Side-chain swaps in a nanobody against ribosomal protein eL18

The target was large ribosomal subunit protein eL18 from Methanosphaerula palustris: MTGRVKKTNPRLTSLITTLKDASRTGEVKIWRDIANRLEASTSAHAEVNISKINRYAAEGETILVPGKVLGSGMLNQSVRVAALNFSESAVSKIAKAQGTCMTIEELLANNPKGSRVRILR

The starting binder was a nanobody of 118 residues: EVQLVESGGRLVRTGGSLRLSCAASGSTSSVVQIGWFRQAPGKEREVVALIDLGWGITWHADFVKGRFTISRDNAKNTVYLQMNSLKPEDTAVYYCAAKEVLSSENYWGQGTQVTVSS

Residues were numbered sequentially along each chain, without an antibody scheme. The site comprised a target helix bearing Val91, Ser92, Ala95 and Lys96, the loop preceding it, a strand from Thr100 to Thr103, and a second helix bearing Glu106 and Asn110. The binder's CDR2 loop lay across the first helix and the strand, while CDR1 and CDR3 met around target Met102. All structures and outcomes were computed by prediction, and none was measured in a laboratory. Each step was compared with the parent, the best design up to that point.

Arginine in place of Ile57, in CDR2, was predicted to favor binding strongly. Isoleucine had made no steady contact, whereas arginine hydrogen-bonded to target Asn85 and the Phe86 backbone and rested against Val91. Its long side chain, tipped with hydrogen-bond donors, probably suited this polar loop. Binder Lys99 also gained a bond to the target Gly99 backbone. This variant became the parent.

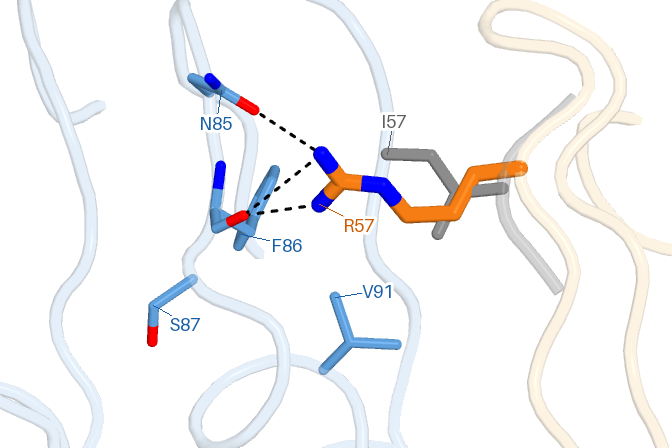
Arginine (orange) in place of Ile57 (gray), with target Asn85, Phe86, Ser87 and Val91 (blue). Each close-up shows one of several predicted models, with close polar atoms joined by dashes; the discussion ignores those that don't recur across predictions.

Given leucine in place of Trp55, in CDR2, the binder was expected to bind about as before. Leucine kept the packing against target Phe86 and Thr103 and added Cys101 and Met102, although binder Trp59 and Leu102 lost contacts. The large ring appeared dispensable, but the swap was not kept.

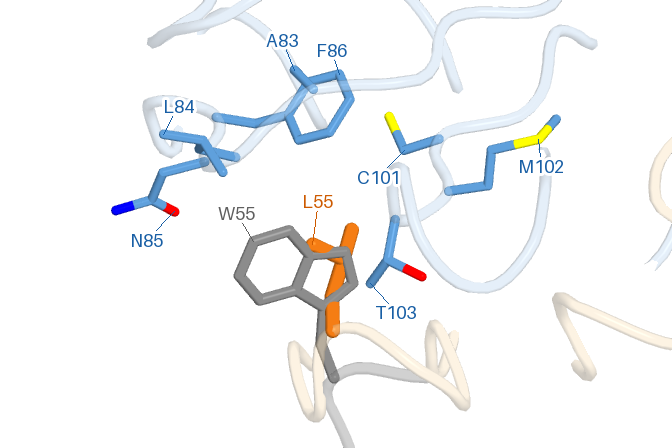
Leucine in place of Trp55, with target Phe86, Cys101, Met102 and Thr103.

The variant with tyrosine in place of Val32, in CDR1, was modelled as far looser than the parent. Valine had sat against target Met102 and Glu106, and with tyrosine the binder could not be placed reliably. The ring was probably too large for that space.

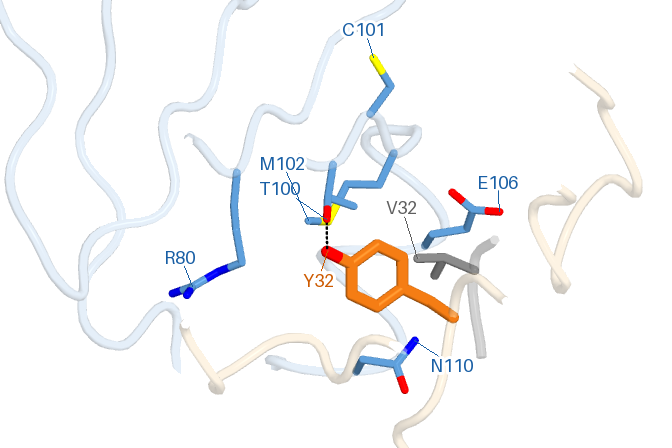
Tyrosine in place of Val32, with target Thr100, Met102, Glu106 and Asn110.

Tyrosines in place of both Ser30, in CDR1, and Trp59, in CDR2, were predicted to disfavor binding strongly. Tyr30 leaned on target Asn110, which serine had only grazed. Tyr59 stayed on the target helix but lacked tryptophan's contact with Val91 and hydrogen bond to Ser92. Poorer coverage of the helix was a plausible cause, although the step did not separate the two swaps.

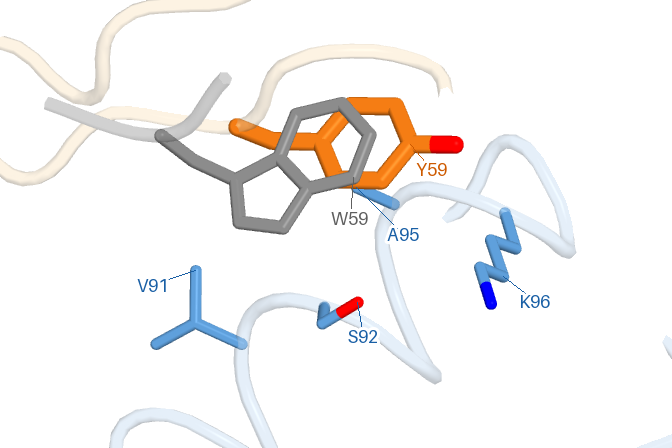
Tyrosine in place of Trp59, with target Val91, Ser92, Ala95 and Lys96.

With glutamine in place of Trp55, the binder was expected to bind much the same, and the parent stood. Glutamine retained target Thr103 but gave up Phe86, suggesting that hydrophobic packing from this position contributed little.

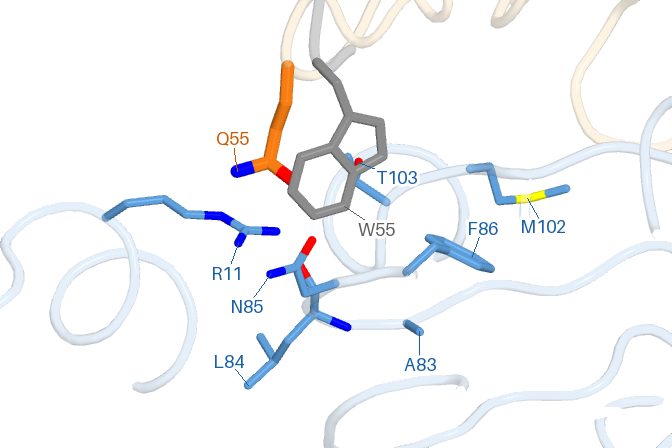
Glutamine in place of Trp55, with target Phe86, Met102 and Thr103.

Tyrosine in place of Lys99, in CDR3, gave a variant computed to be far looser than the parent. Lysine had donated hydrogen bonds to the target backbone at Gln98 and Gly99, and no dependable binding arrangement emerged without it. A rigid ring presumably could not reach those carbonyls as the slender, flexible lysine had.

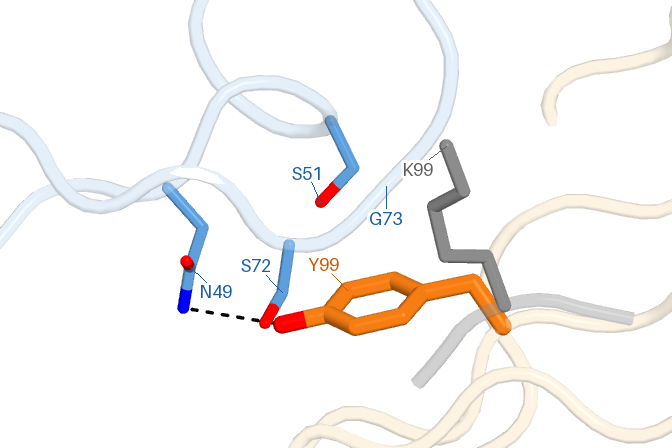
Tyrosine in place of Lys99, with the old binder laid onto the new pose near target Asn49, Ser51, Ser72 and Gly73.

Methionine in place of Arg57 disfavored predicted binding. It preserved the contact with target Val91 but lost the hydrogen bonds to Asn85 and Phe86. Arginine's advantage therefore seemed to depend on its polar tip, beyond length alone.

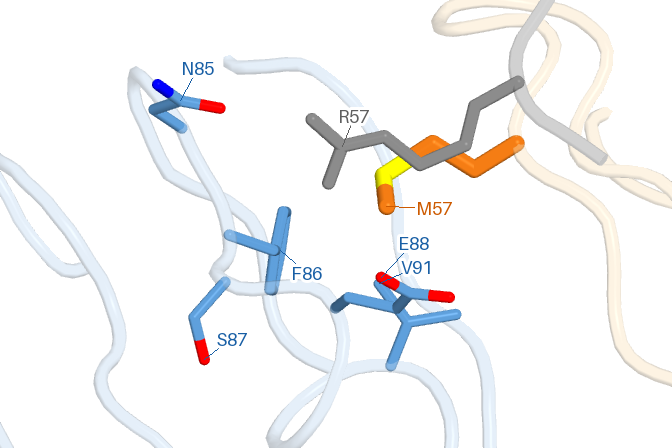
Methionine in place of Arg57, with target Asn85, Phe86, Glu88 and Val91.

Given tyrosine in place of Asp52, in CDR2, the binder was expected to bind better. Aspartate had scarcely reached target Cys101, while tyrosine packed against both Cys101 and Val91. This nonpolar patch probably accepted a ring more readily than a carboxylate, which is costly to remove from water. The swap was carried forward.

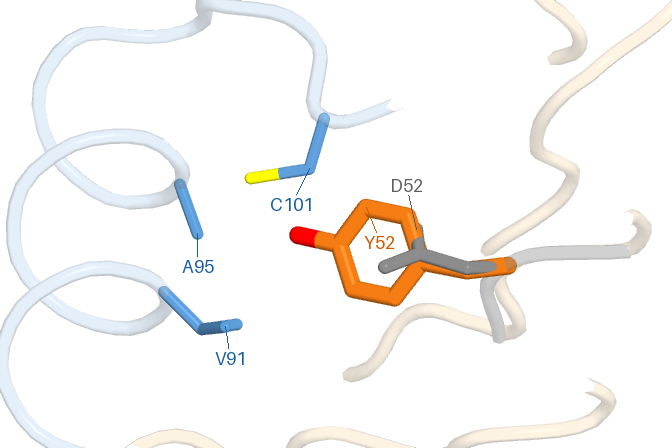
Tyrosine in place of Asp52, with target Val91, Ala95 and Cys101.

The variant with leucine in place of Tyr52 was modelled as slightly tighter and became the parent. Leucine touched the same target residues, suggesting that the patch needed a hydrophobic group but not an aromatic one. Elsewhere, binder Gln33 and Trp55 gained hydrogen bonds to the target backbone at Cys101 and Leu84, respectively.

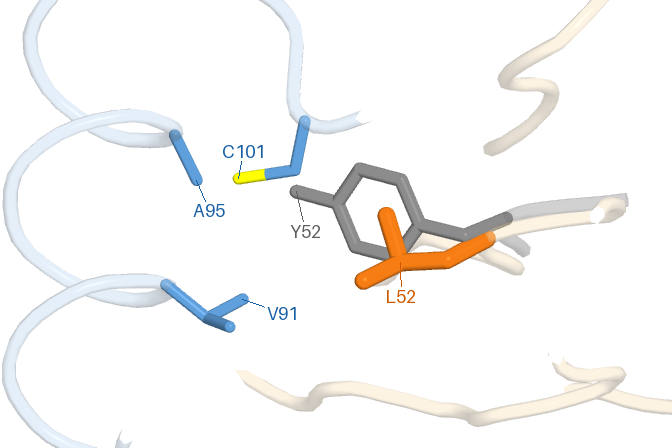
Leucine in place of Tyr52, with target Val91, Ala95 and Cys101.

Leucine in place of Trp55, together with tryptophan in place of Leu102 in CDR3, had a roughly neutral predicted influence on binding. Position 55 lost its bond to target Leu84 and its contact with Met102. Trp102 kept target Asn111 and added Asn110 and a backbone hydrogen bond to Arg80. Gains and losses may have cancelled, and neither swap was retained.

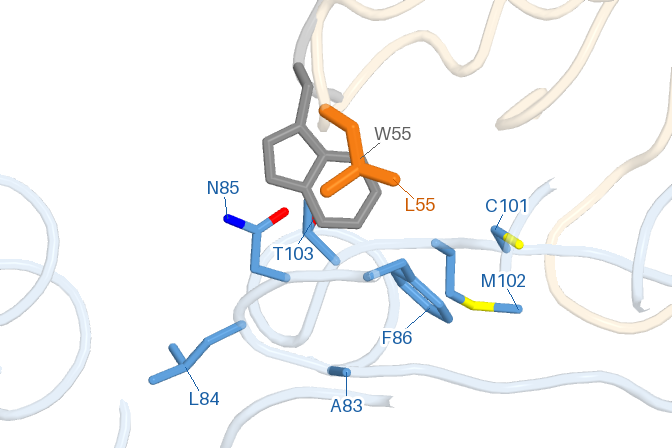
Leucine in place of Trp55, with target Leu84, Phe86, Met102 and Thr103.

With leucine in place of Val32, the binder was expected to bind worse. Leucine still touched target Met102 but exchanged Glu106 for Thr100, and neighboring binder Gln33 lost its hydrogen bonds to the target backbone at Gly99 and Cys101. As with tyrosine, extra bulk seemed to disturb a close fit.

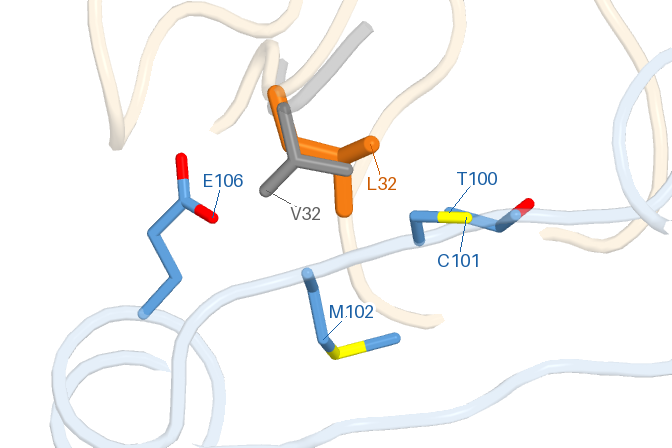
Leucine in place of Val32, with target Thr100, Cys101, Met102 and Glu106.

Alanine in place of Val101 and tyrosine in place of Asn106, both in CDR3, gave a variant computed to be slightly tighter. Alanine kept target Met102 and Asn110 but released Leu107, while tyrosine lay against target Gln98, where asparagine had had no lasting partner. Binder Ser30, Lys99 and Leu102 also gained hydrogen bonds. Neither swap could be credited alone, and both passed into the parent.

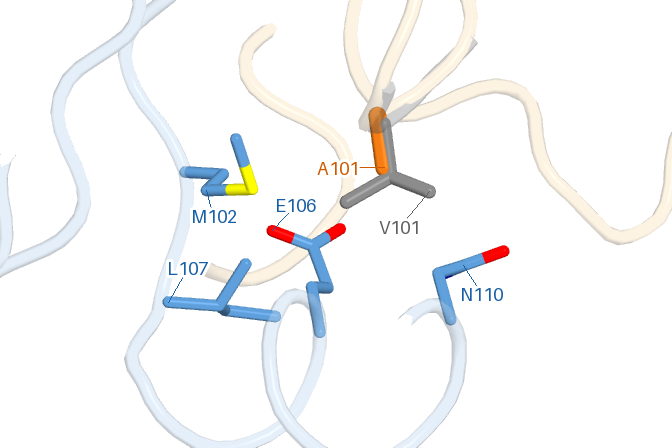
Alanine in place of Val101, with target Met102, Glu106, Leu107 and Asn110.

Leucine in place of Trp55, combined with lysine in place of Arg57, was predicted to be about neutral for binding and was not adopted. Leucine lost target Met102. Lysine lacked the salt bridge that arginine made with target Glu88 in this parent, but kept the bonds to Asn85 and Phe86, which were apparently the more important interactions.

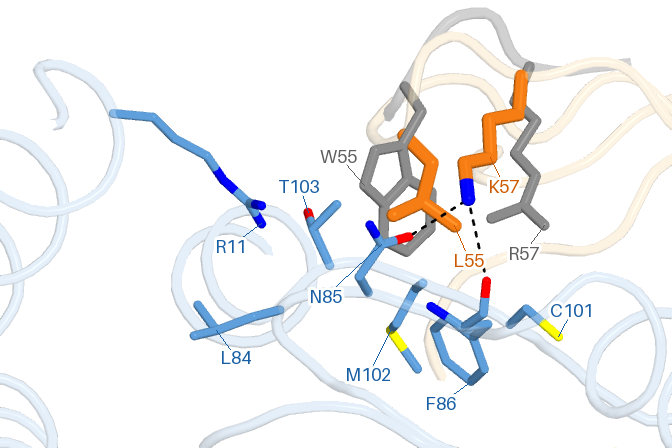
Leucine and lysine in place of Trp55 and Arg57, with target Asn85, Phe86, Met102 and Thr103.

Given methionine in place of Arg57, this parent was expected to bind worse. The links to target Asn85, Phe86 and Glu88 all disappeared, and methionine found no stable contact of its own. This again pointed to a need for a hydrogen-bond donor.

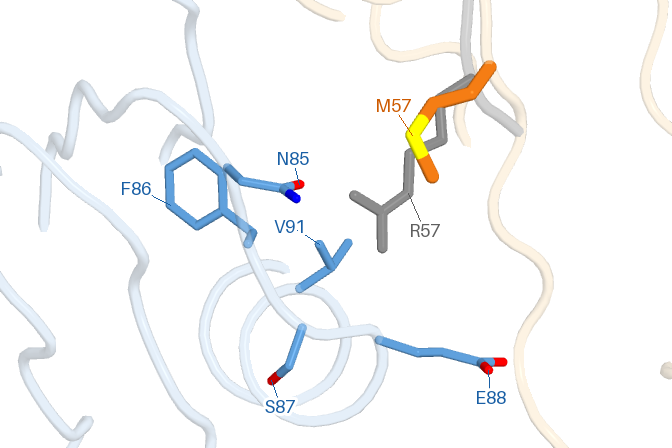
Methionine in place of Arg57, with target Asn85, Phe86, Ser87 and Glu88.

Leucine in place of Trp55, on its own, was modelled as on par with the parent, which was retained. Leucine held target Phe86 and Thr103 and lost Met102. Its neutrality here implied that the lysine earlier paired with it had also been roughly neutral.

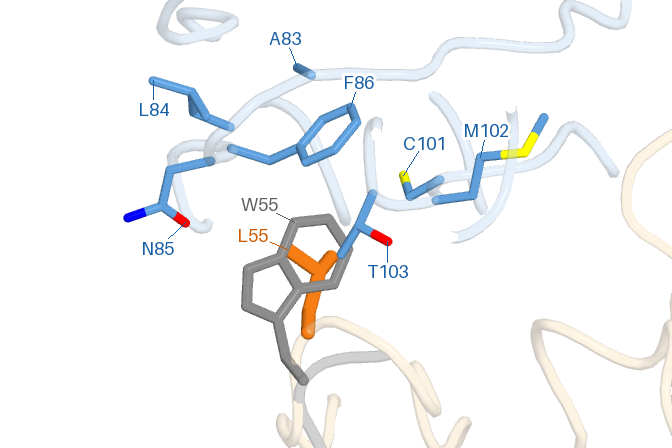
Leucine in place of Trp55, with target Phe86, Met102 and Thr103.

The best design of the series, predicted to bind far better than the start, carried Leu52, Arg57, Ala101 and Tyr106: EVQLVESGGRLVRTGGSLRLSCAASGSTSSVVQIGWFRQAPGKEREVVALILLGWGRTWHADFVKGRFTISRDNAKNTVYLQMNSLKPEDTAVYYCAAKEALSSEYYWGQGTQVTVSS

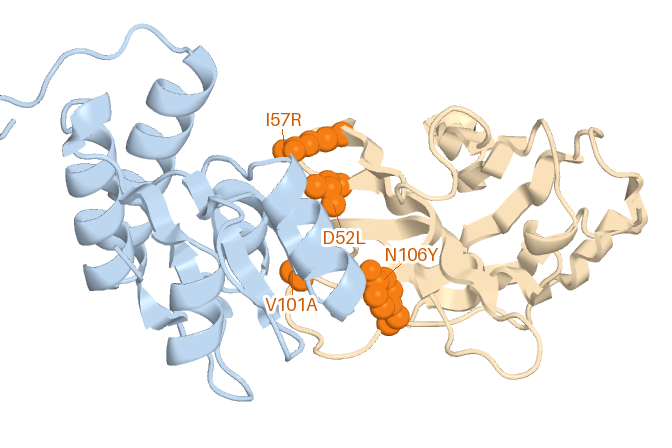
The whole final complex, with the target pale blue, the binder pale orange and the side chains that differ from the start as orange spheres.

Taken together, the predictions favored a long, positively charged donor at binder position 57, arginine or probably lysine, facing target Asn85 and the Phe86 backbone. They favored a hydrophobic residue at 52, leucine slightly more than tyrosine, against target Val91 and Cys101. They also favored keeping compact Val32 against target Met102, and Lys99 within reach of the target Gln98 backbone. Support for Trp59 on the helix, and for Ala101 with Tyr106, came only from paired swaps, while position 55 accepted tryptophan, leucine or glutamine. The choices to avoid were extra bulk at 32, aspartate at 52, a nonpolar side chain at 57, tyrosine at 99, and tyrosines at 30 and 59 together.